Designing a minibinder against a DUF2867 domain-containing protein

A phenylalanine stands out from one of the target's helices, with an arginine on one side and a valine on the other, in a site made largely of nonpolar side chains. The target is a DUF2867 domain-containing protein from the bacterial candidate phyla, and the sequence here may be just one domain of it. Every structure and every verdict on binding comes from computation, not measurement.

Target sequence: MSARGFLGPVRIPHAEFLALDLEVHALLHDVPLRDVSAIDLPDGGDGRTIGDVRRLMNAGALESTRSVRALVGLRHVLGRIFHWDREQPEPGYAHRLSDDQRRRSLSPSGTMSGPLRLIYEFPCEMVGEARNATVHAFSCIALRRRADGYRLYWAIYVENVSAFTPVYMAAIEPFRRFVIYPSVLKSIRARWTSRPATGREGS

Starting binder, 81 residues: PSKEEIAEAIIEIAAVIMRAFSKLILNYVKEELEEAAAAADDDDDDEDETEAEIAEIPEEVREQLELDLPHFLANLRKFLQ

This is the structural model for those sequences.
Amino acid sequence: MSARGFLGPVRIPHAEFLALDLEVHALLHDVPLRDVSAIDLPDGGDGRTIGDVRRLMNAGALESTRSVRALVGLRHVLGRIFHWDREQPEPGYAHRLSDDQRRRSLSPSGTMSGPLRLIYEFPCEMVGEARNATVHAFSCIALRRRADGYRLYWAIYVENVSAFTPVYMAAIEPFRRFVIYPSVLKSIRARWTSRPATGREGS
Amino acid sequence: PSKEEIAEAIIEIAAVIMRAFSKLILNYVKEELEEAAAAADDDDDDEDETEAEIAEIPEEVREQLELDLPHFLANLRKFLQ
Repeated sequence: MSARGFLGPVRIPHAEFLALDLEVHALLHDVPLRDVSAIDLPDGGDGRTIGDVRRLMNAGALESTRSVRALVGLRHVLGRIFHWDREQPEPGYAHRLSDDQRRRSLSPSGTMSGPLRLIYEFPCEMVGEARNATVHAFSCIALRRRADGYRLYWAIYVENVSAFTPVYMAAIEPFRRFVIYPSVLKSIRARWTSRPATGREGS
Repeated sequence: PSKEEIAEAIIEIAAVIMRAFSKLILNYVKEELEEAAAAADDDDDDEDETEAEIAEIPEEVREQLELDLPHFLANLRKFLQ
């Protein structure tokens, strides 16, 4: 793998994501799409699902190096100083699901997936949300079959909840762009072919 | 001190913090590139393209970080108005 493939930008044009047949387009029609990242996942065999991706993401996809720990620590200190991370009681967007979507979801709405509260999980698409005093963010993960593998999409939507939201998003943009999304997606790719044949019984 | 003087002090402090943050990000990128280069092994297959790509990535990241900083400060200034 070339160094560019390892560290190159994983961000893709919004148009590629928006052209996919995804239910998130209707769910979040009124929430600005901030950015989309994607990576190709080699092989994996048939029948791979978002559940496989979610487990890999939650299994500590961000490696701890001294530089990463310093960046996370700085972000944490800034969050405490500016109170960015105070959670708020949320009316989330799960109420937007149709009865059919709610029935089809493989996990109940409100289930925690790492730092996100799940809205729905379909076999090839999931959406979760997180809300604090500074931002209401949504994460959509979509998996698409390719001829010799899959392509994984990770879309971020952000709704302003205060006048400070744009400042906050601009402050963390370099960290998201150069550290978070590339590290997580490349970690998933590195572990993609080591999944047990039957997968773990997941709920 | 006037509101304007306080805002300028906040902007100056934020700029210092964000420059430090940018340096940490750049260092992270450099560390990842060095690890990738070491893992690629020293198999003399004349990977000129790979070496040139590695040398260019920190500069591309630095250039983007140089654009991100004034964008952040513009947002902060607007918020403080």

That phenylalanine is the target's Phe178. Both binder helices meet it, the first through Ile25 and the second through Val61, Gln64 and Leu65. Each round makes one mutation in the best design so far and is compared with that design.

What happens with Gln64→Glu, in the binder's second helix? The variant is a poorer predicted binder, so glutamine stays. Gln64 lies against the target's Arg177 and Phe178, whereas glutamate forms a salt bridge with Arg177 and leaves the ring. Binder residues 24, 32 and 75 also lose contacts. An exposed ion pair competes with water and may not repay what is lost.

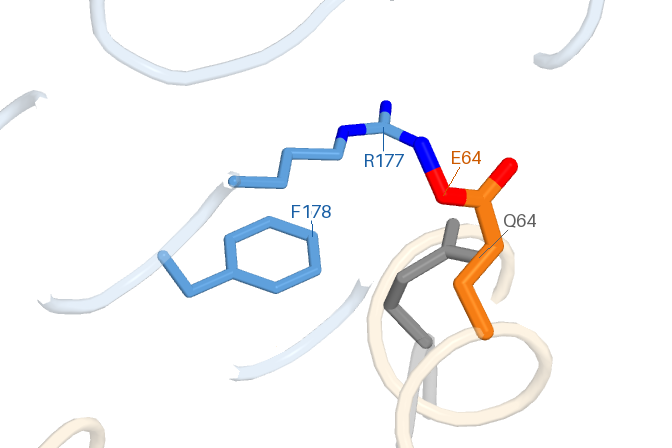
Gln64→Glu beside the target's Arg177 and Phe178, with the old side chain in gray, the new one in orange and target residues in blue. In every panel, a dashed line is a polar contact in that particular model; the text goes by what most predictions agree on, which may be fewer bonds.

How does Phe79→Val, near the binder's C-terminus, fare? It gives a poorer predicted binder and is dropped. Valine reaches the same target residues as phenylalanine, Ala163, Phe164 and Val167, and the binder's Ala40 even gains a contact with the target's Met1. Valine probably covers this nonpolar patch less fully, and its branch next to the backbone is less suited to a helix.

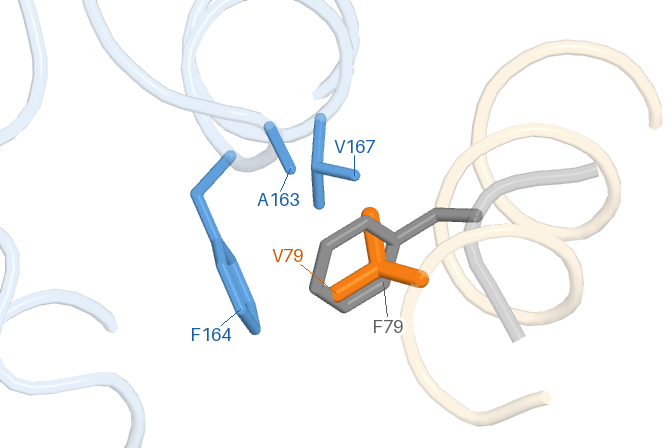
Phe79→Val with the target's Ala163, Phe164 and Val167.

What about Leu65→Val, also in the second helix? The result is a poorer predicted binder, and leucine is retained. Leu65 spans the target's Pro174 and Phe178, while valine touches only Phe178. Both side chains are hydrophobic, so the shorter reach is a likely cause.

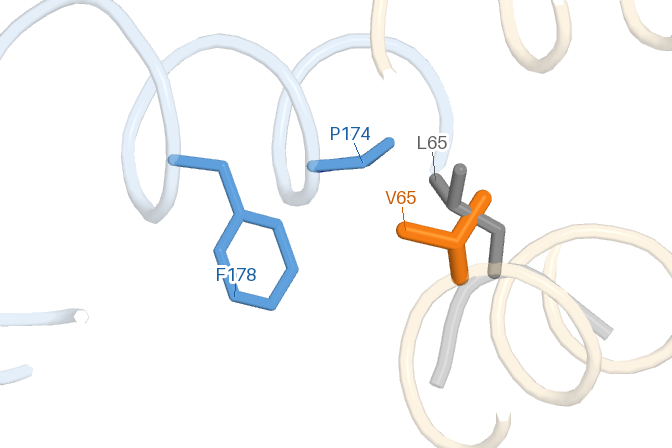
Leu65→Val with the target's Pro174 and Phe178.

What does Met18→Asn do in the first helix? This design is a far poorer predicted binder and is discarded. Methionine rests on the target's Ala171, but asparagine finds no stable partner. Alanine's methyl group offers no hydrogen bond to a short polar amide, which may explain why a flexible nonpolar chain suits the spot better.

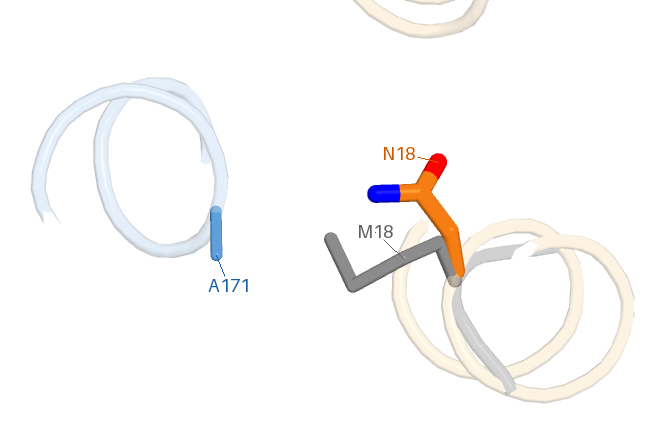
Met18→Asn with the target's Ala171.

How does Asn75→Gln, in the second helix, compare? The variant is a better predicted binder and becomes the best design so far. Both amides sit against the target's Pro166 and Val167, and the only other difference is that the binder's Glu32 leaves the target's Phe6. The contacts alone do not explain the gain. Glutamine's extra methylene may fit the nonpolar pair more closely, and glutamine generally favors helices more than asparagine does.

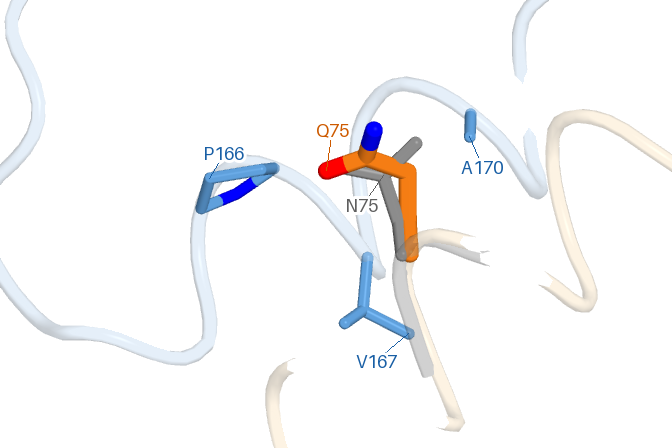
Asn75→Gln with the target's Pro166, Val167 and Ala170.

What does Gln64→Glu do now that the binder carries Gln75? Again it makes a poorer predicted binder and is set aside. This time glutamate forms the salt bridge with the target's Arg177 while keeping glutamine's contact with Phe178, so losing the ring cannot be the whole explanation. In both rounds the binder's Leu24 comes away from the target's Ala70. A small shift in pose, or the cost of pulling water off a charged group, could account for both results.

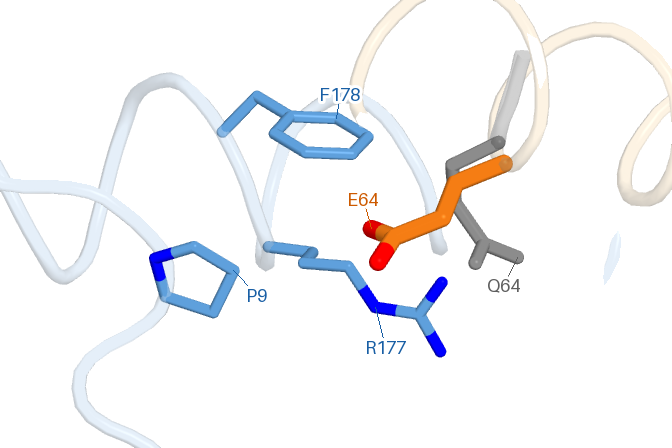
Gln64→Glu with the target's Pro9, Arg177 and Phe178.

Where does Leu76→His, next door to Gln75, lead? It yields a much poorer predicted binder, so Leu76 remains. Leucine sits against the target's Val167, but the histidine variant cannot be placed on the target with confidence, and its contacts are unknown. A rigid, polar ring is plausibly a bad match for this hydrophobic spot.

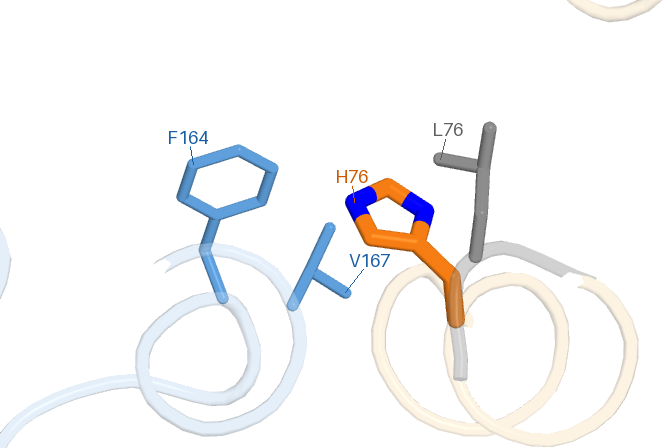
Leu76→His, with the variant laid onto the earlier design's pose, beside the target's Phe164 and Val167.

What comes of Ile17→Met, in the first helix? The variant is about as good a predicted binder, and isoleucine is kept. Ile17 contacts the target's Leu74, whereas methionine only grazes Leu78. The binder's Phe21 and Leu24 also slip off the target's Leu74 and Ala70, respectively. This side of the interface seems to tolerate some rearrangement.

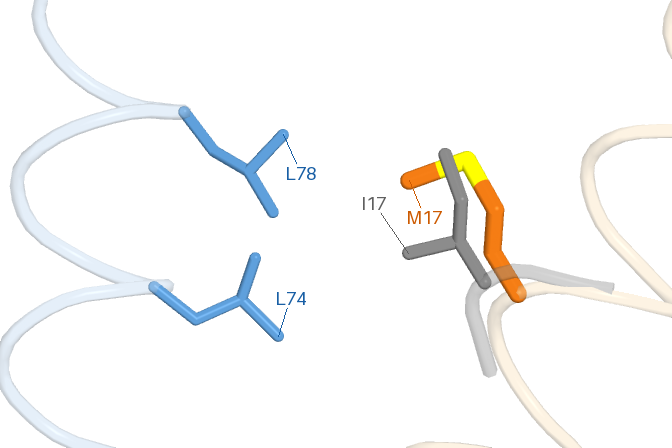
Ile17→Met with the target's Leu74 and Leu78.

What is the effect of Pro58→Leu, in the second helix? It produces a better predicted binder and is carried forward alongside Gln75. Neither residue makes lasting contact with the target, and the binder's Leu24 and Asp68 actually lose touch with the target's Ala70 and Pro174, so the contacts offer no explanation. Proline lacks the backbone NH used in helical hydrogen bonds, and replacing it may steady the helix that presents Val61, Gln64 and Leu65.

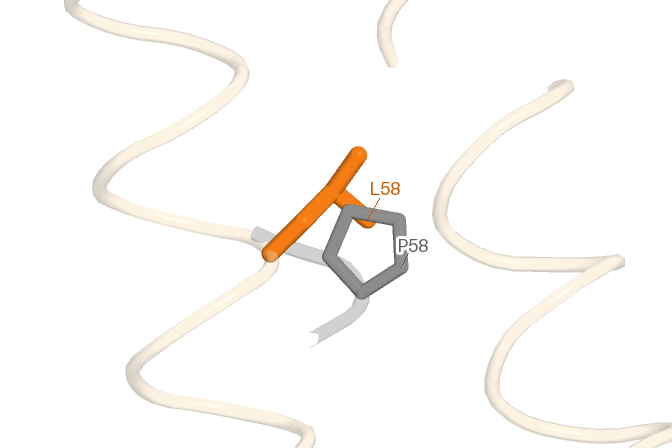
Pro58→Leu, with no target residue close enough to be drawn.

How does Asn27→Glu, in the first helix, turn out? The design is neither a better nor a poorer predicted binder, and Asn27 stays. Asparagine has no regular partner, and glutamate just brushes the target's Ser67. The binder's Ile17 and Asp68 gain contacts with the target's Leu78 and Pro174, while its Tyr28 loses a hydrogen bond to the target's Ser183. These shifts may cancel, or may each matter little.

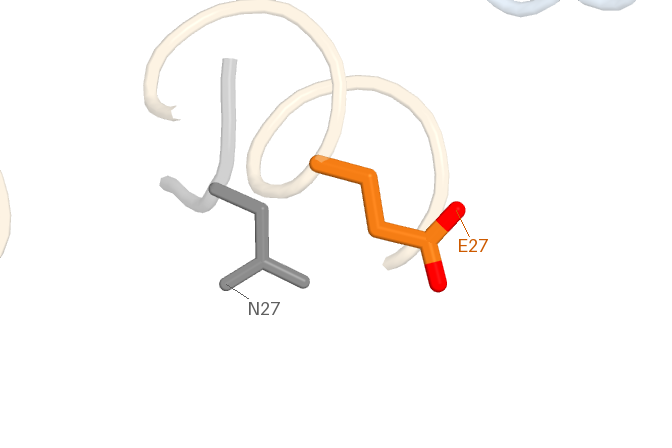
Asn27→Glu, with no target residue near enough to be shown.

What follows from Phe72→Gln, in the second helix? A far poorer predicted binder results, and the mutation is rejected. The phenyl ring lies over the target's Ala170 and Ala171, whereas the glutamine variant has no reliable modelled position on the target. Two alanines leave a low, nonpolar surface that a broad ring can cover, and a polar amide probably cannot do the same job.

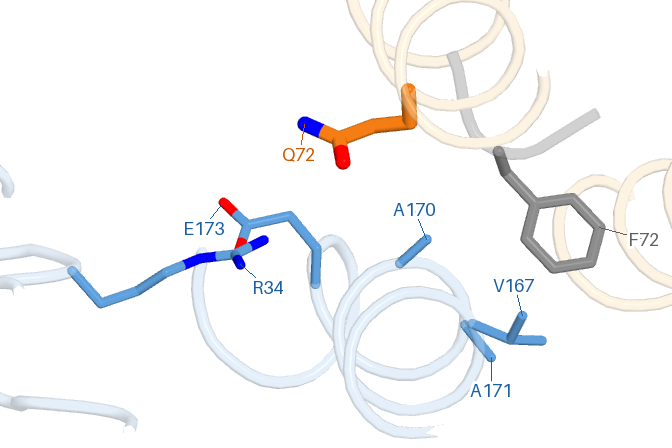
Phe72→Gln with the target's Arg34, Val167, Ala170, Ala171 and Glu173.

And Lys30→His, in the first helix? The variant is a comparable predicted binder and is not adopted. Neither side chain holds a contact with the target, so giving up lysine's positive charge here appears to make little difference to the interface.

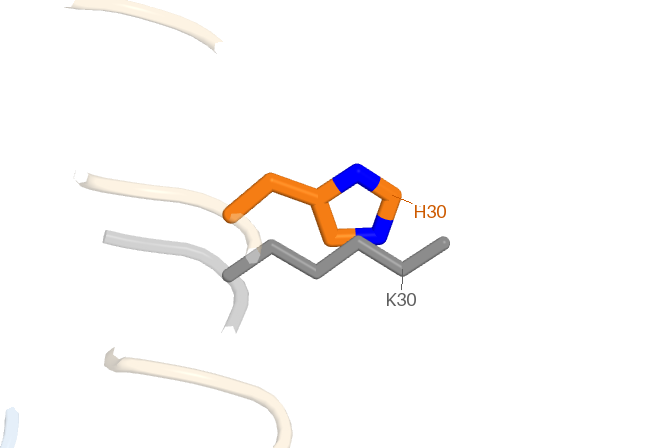
Lys30→His, with no target residue within drawing range.

What happens with Leu65→Ala? This is a poorer predicted binder, and leucine again keeps its place. Alanine loses contact with both Pro174 and Phe178 on the target, although the binder's Leu24 returns to the target's Ala70. Since alanine suits helices well, the two substitutions at this position together point to inadequate reach as the problem.

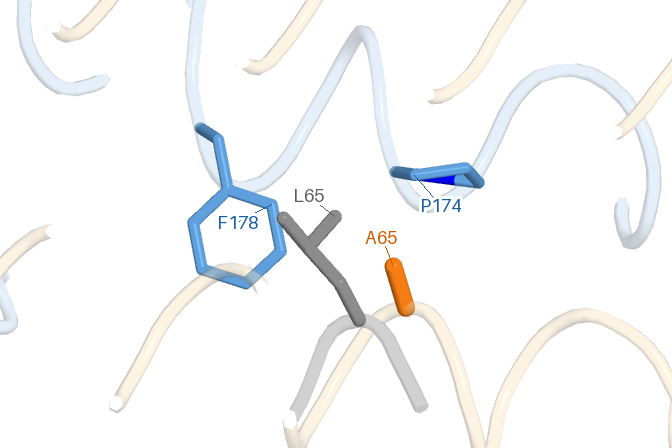
Leu65→Ala with the target's Pro174 and Phe178.

How does Phe79→Tyr fare? It is an essentially equivalent predicted binder, so phenylalanine stays. Tyrosine covers the same Ala163, Phe164 and Val167 on the target. Set beside the valine result, this suggests that the broad ring is what counts, while an added hydroxyl is merely tolerated.

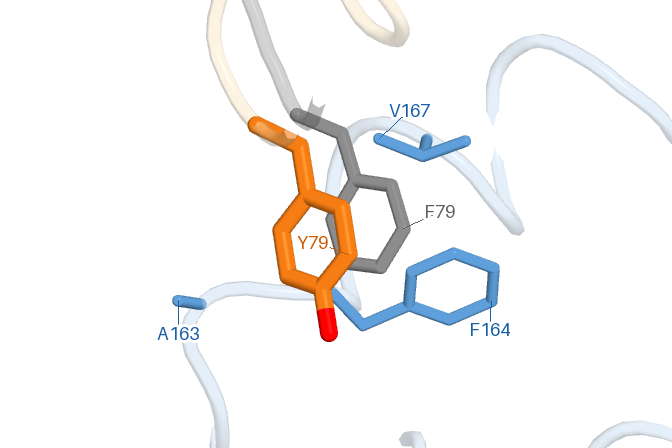
Phe79→Tyr with the target's Ala163, Phe164 and Val167.

What does Leu24→Val do in the first helix? The variant is a similar predicted binder and is not kept. Leu24 has no persistent contact in the best design so far, while valine meets the target's Ser67 and Leu71. The binder's Ile17 also reaches the target's Leu78, and its Asn27 hydrogen-bonds to Ser67. However, the binder's Glu35 comes close to the target's Glu63, and repulsion between them may offset the added contacts.

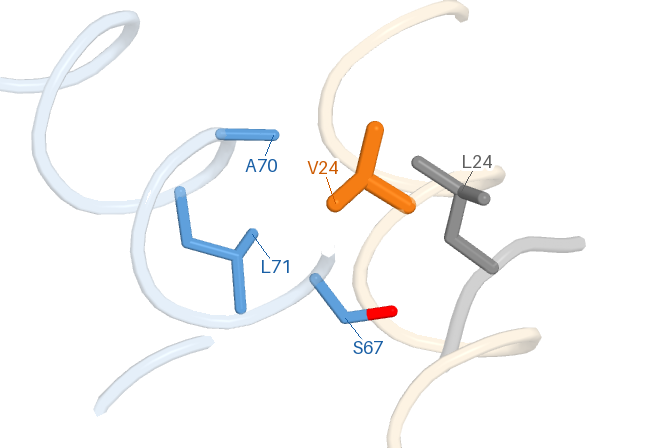
Leu24→Val with the target's Ser67, Ala70 and Leu71.

What comes of Tyr28→His, also in the first helix? The design is about an equal predicted binder, and tyrosine remains. Tyr28 leans on the target's Val179 and hydrogen-bonds to Ser183. Histidine keeps Val179 and touches Ser67 but gives up that bond, while the binder's Ile57 gains a contact with the target's Leu7. As in the Asn27→Glu round, the bond to Ser183 looks dispensable.

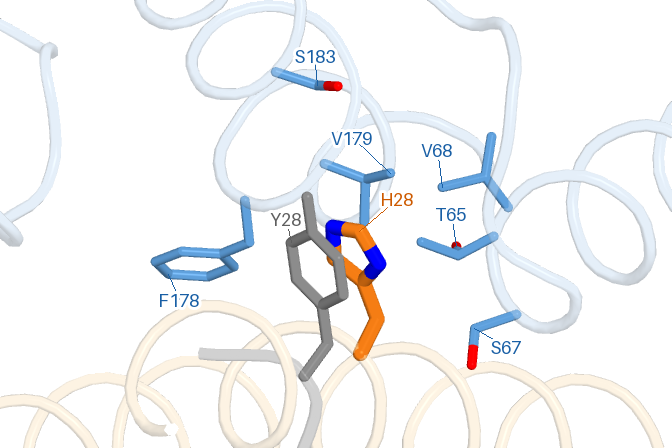
Tyr28→His with the target's Thr65, Ser67, Val68, Phe178, Val179 and Ser183.

The best design overall carries Asn75→Gln and Pro58→Leu. It is a better predicted binder than the starting design, and its interface is modelled with confidence.

Final sequence: PSKEEIAEAIIEIAAVIMRAFSKLILNYVKEELEEAAAAADDDDDDEDETEAEIAEILEEVREQLELDLPHFLAQLRKFLQ

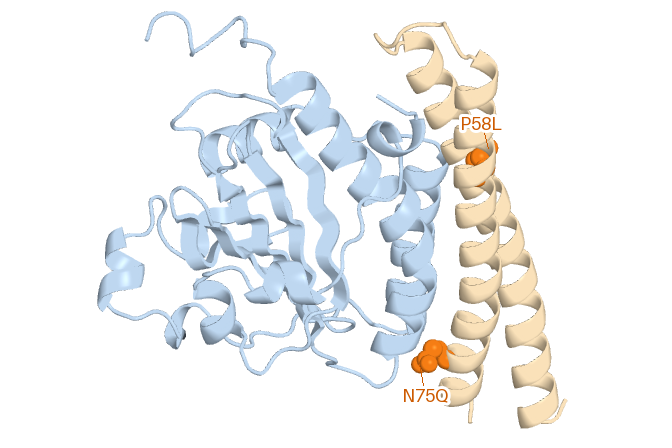
The whole final complex, with the target in pale blue, the binder in pale orange and the side chains that differ from the start as orange spheres.

What does this target want from a binder? The predictions favor sizable nonpolar side chains along the target's surface from Ala163 to Val179. The binder's Met18 on Ala171, Phe72 on Ala170 and Ala171, and Leu76 on Val167 suffer most from polar replacements. Binder position 65 needs leucine's reach to span the target's Pro174 and Phe178, and position 79 does well with either phenylalanine or tyrosine. Glutamine is favored over asparagine at 75 and over glutamate at 64, and leucine over proline at 58.

The final model also has the binder's Ile25 against the target's Pro174, Phe175, Phe178 and Val179, and its Glu56 and Glu60 paired with the target's Arg4, though no round tests these. Binder positions 17, 24, 27, 28 and 30 tolerate the substitutions tried. The predictions argue against shrinking the side chains at 65 and 79, putting polar groups at 18, 72 and 76, and assuming that a new salt bridge or extra contacts will strengthen binding.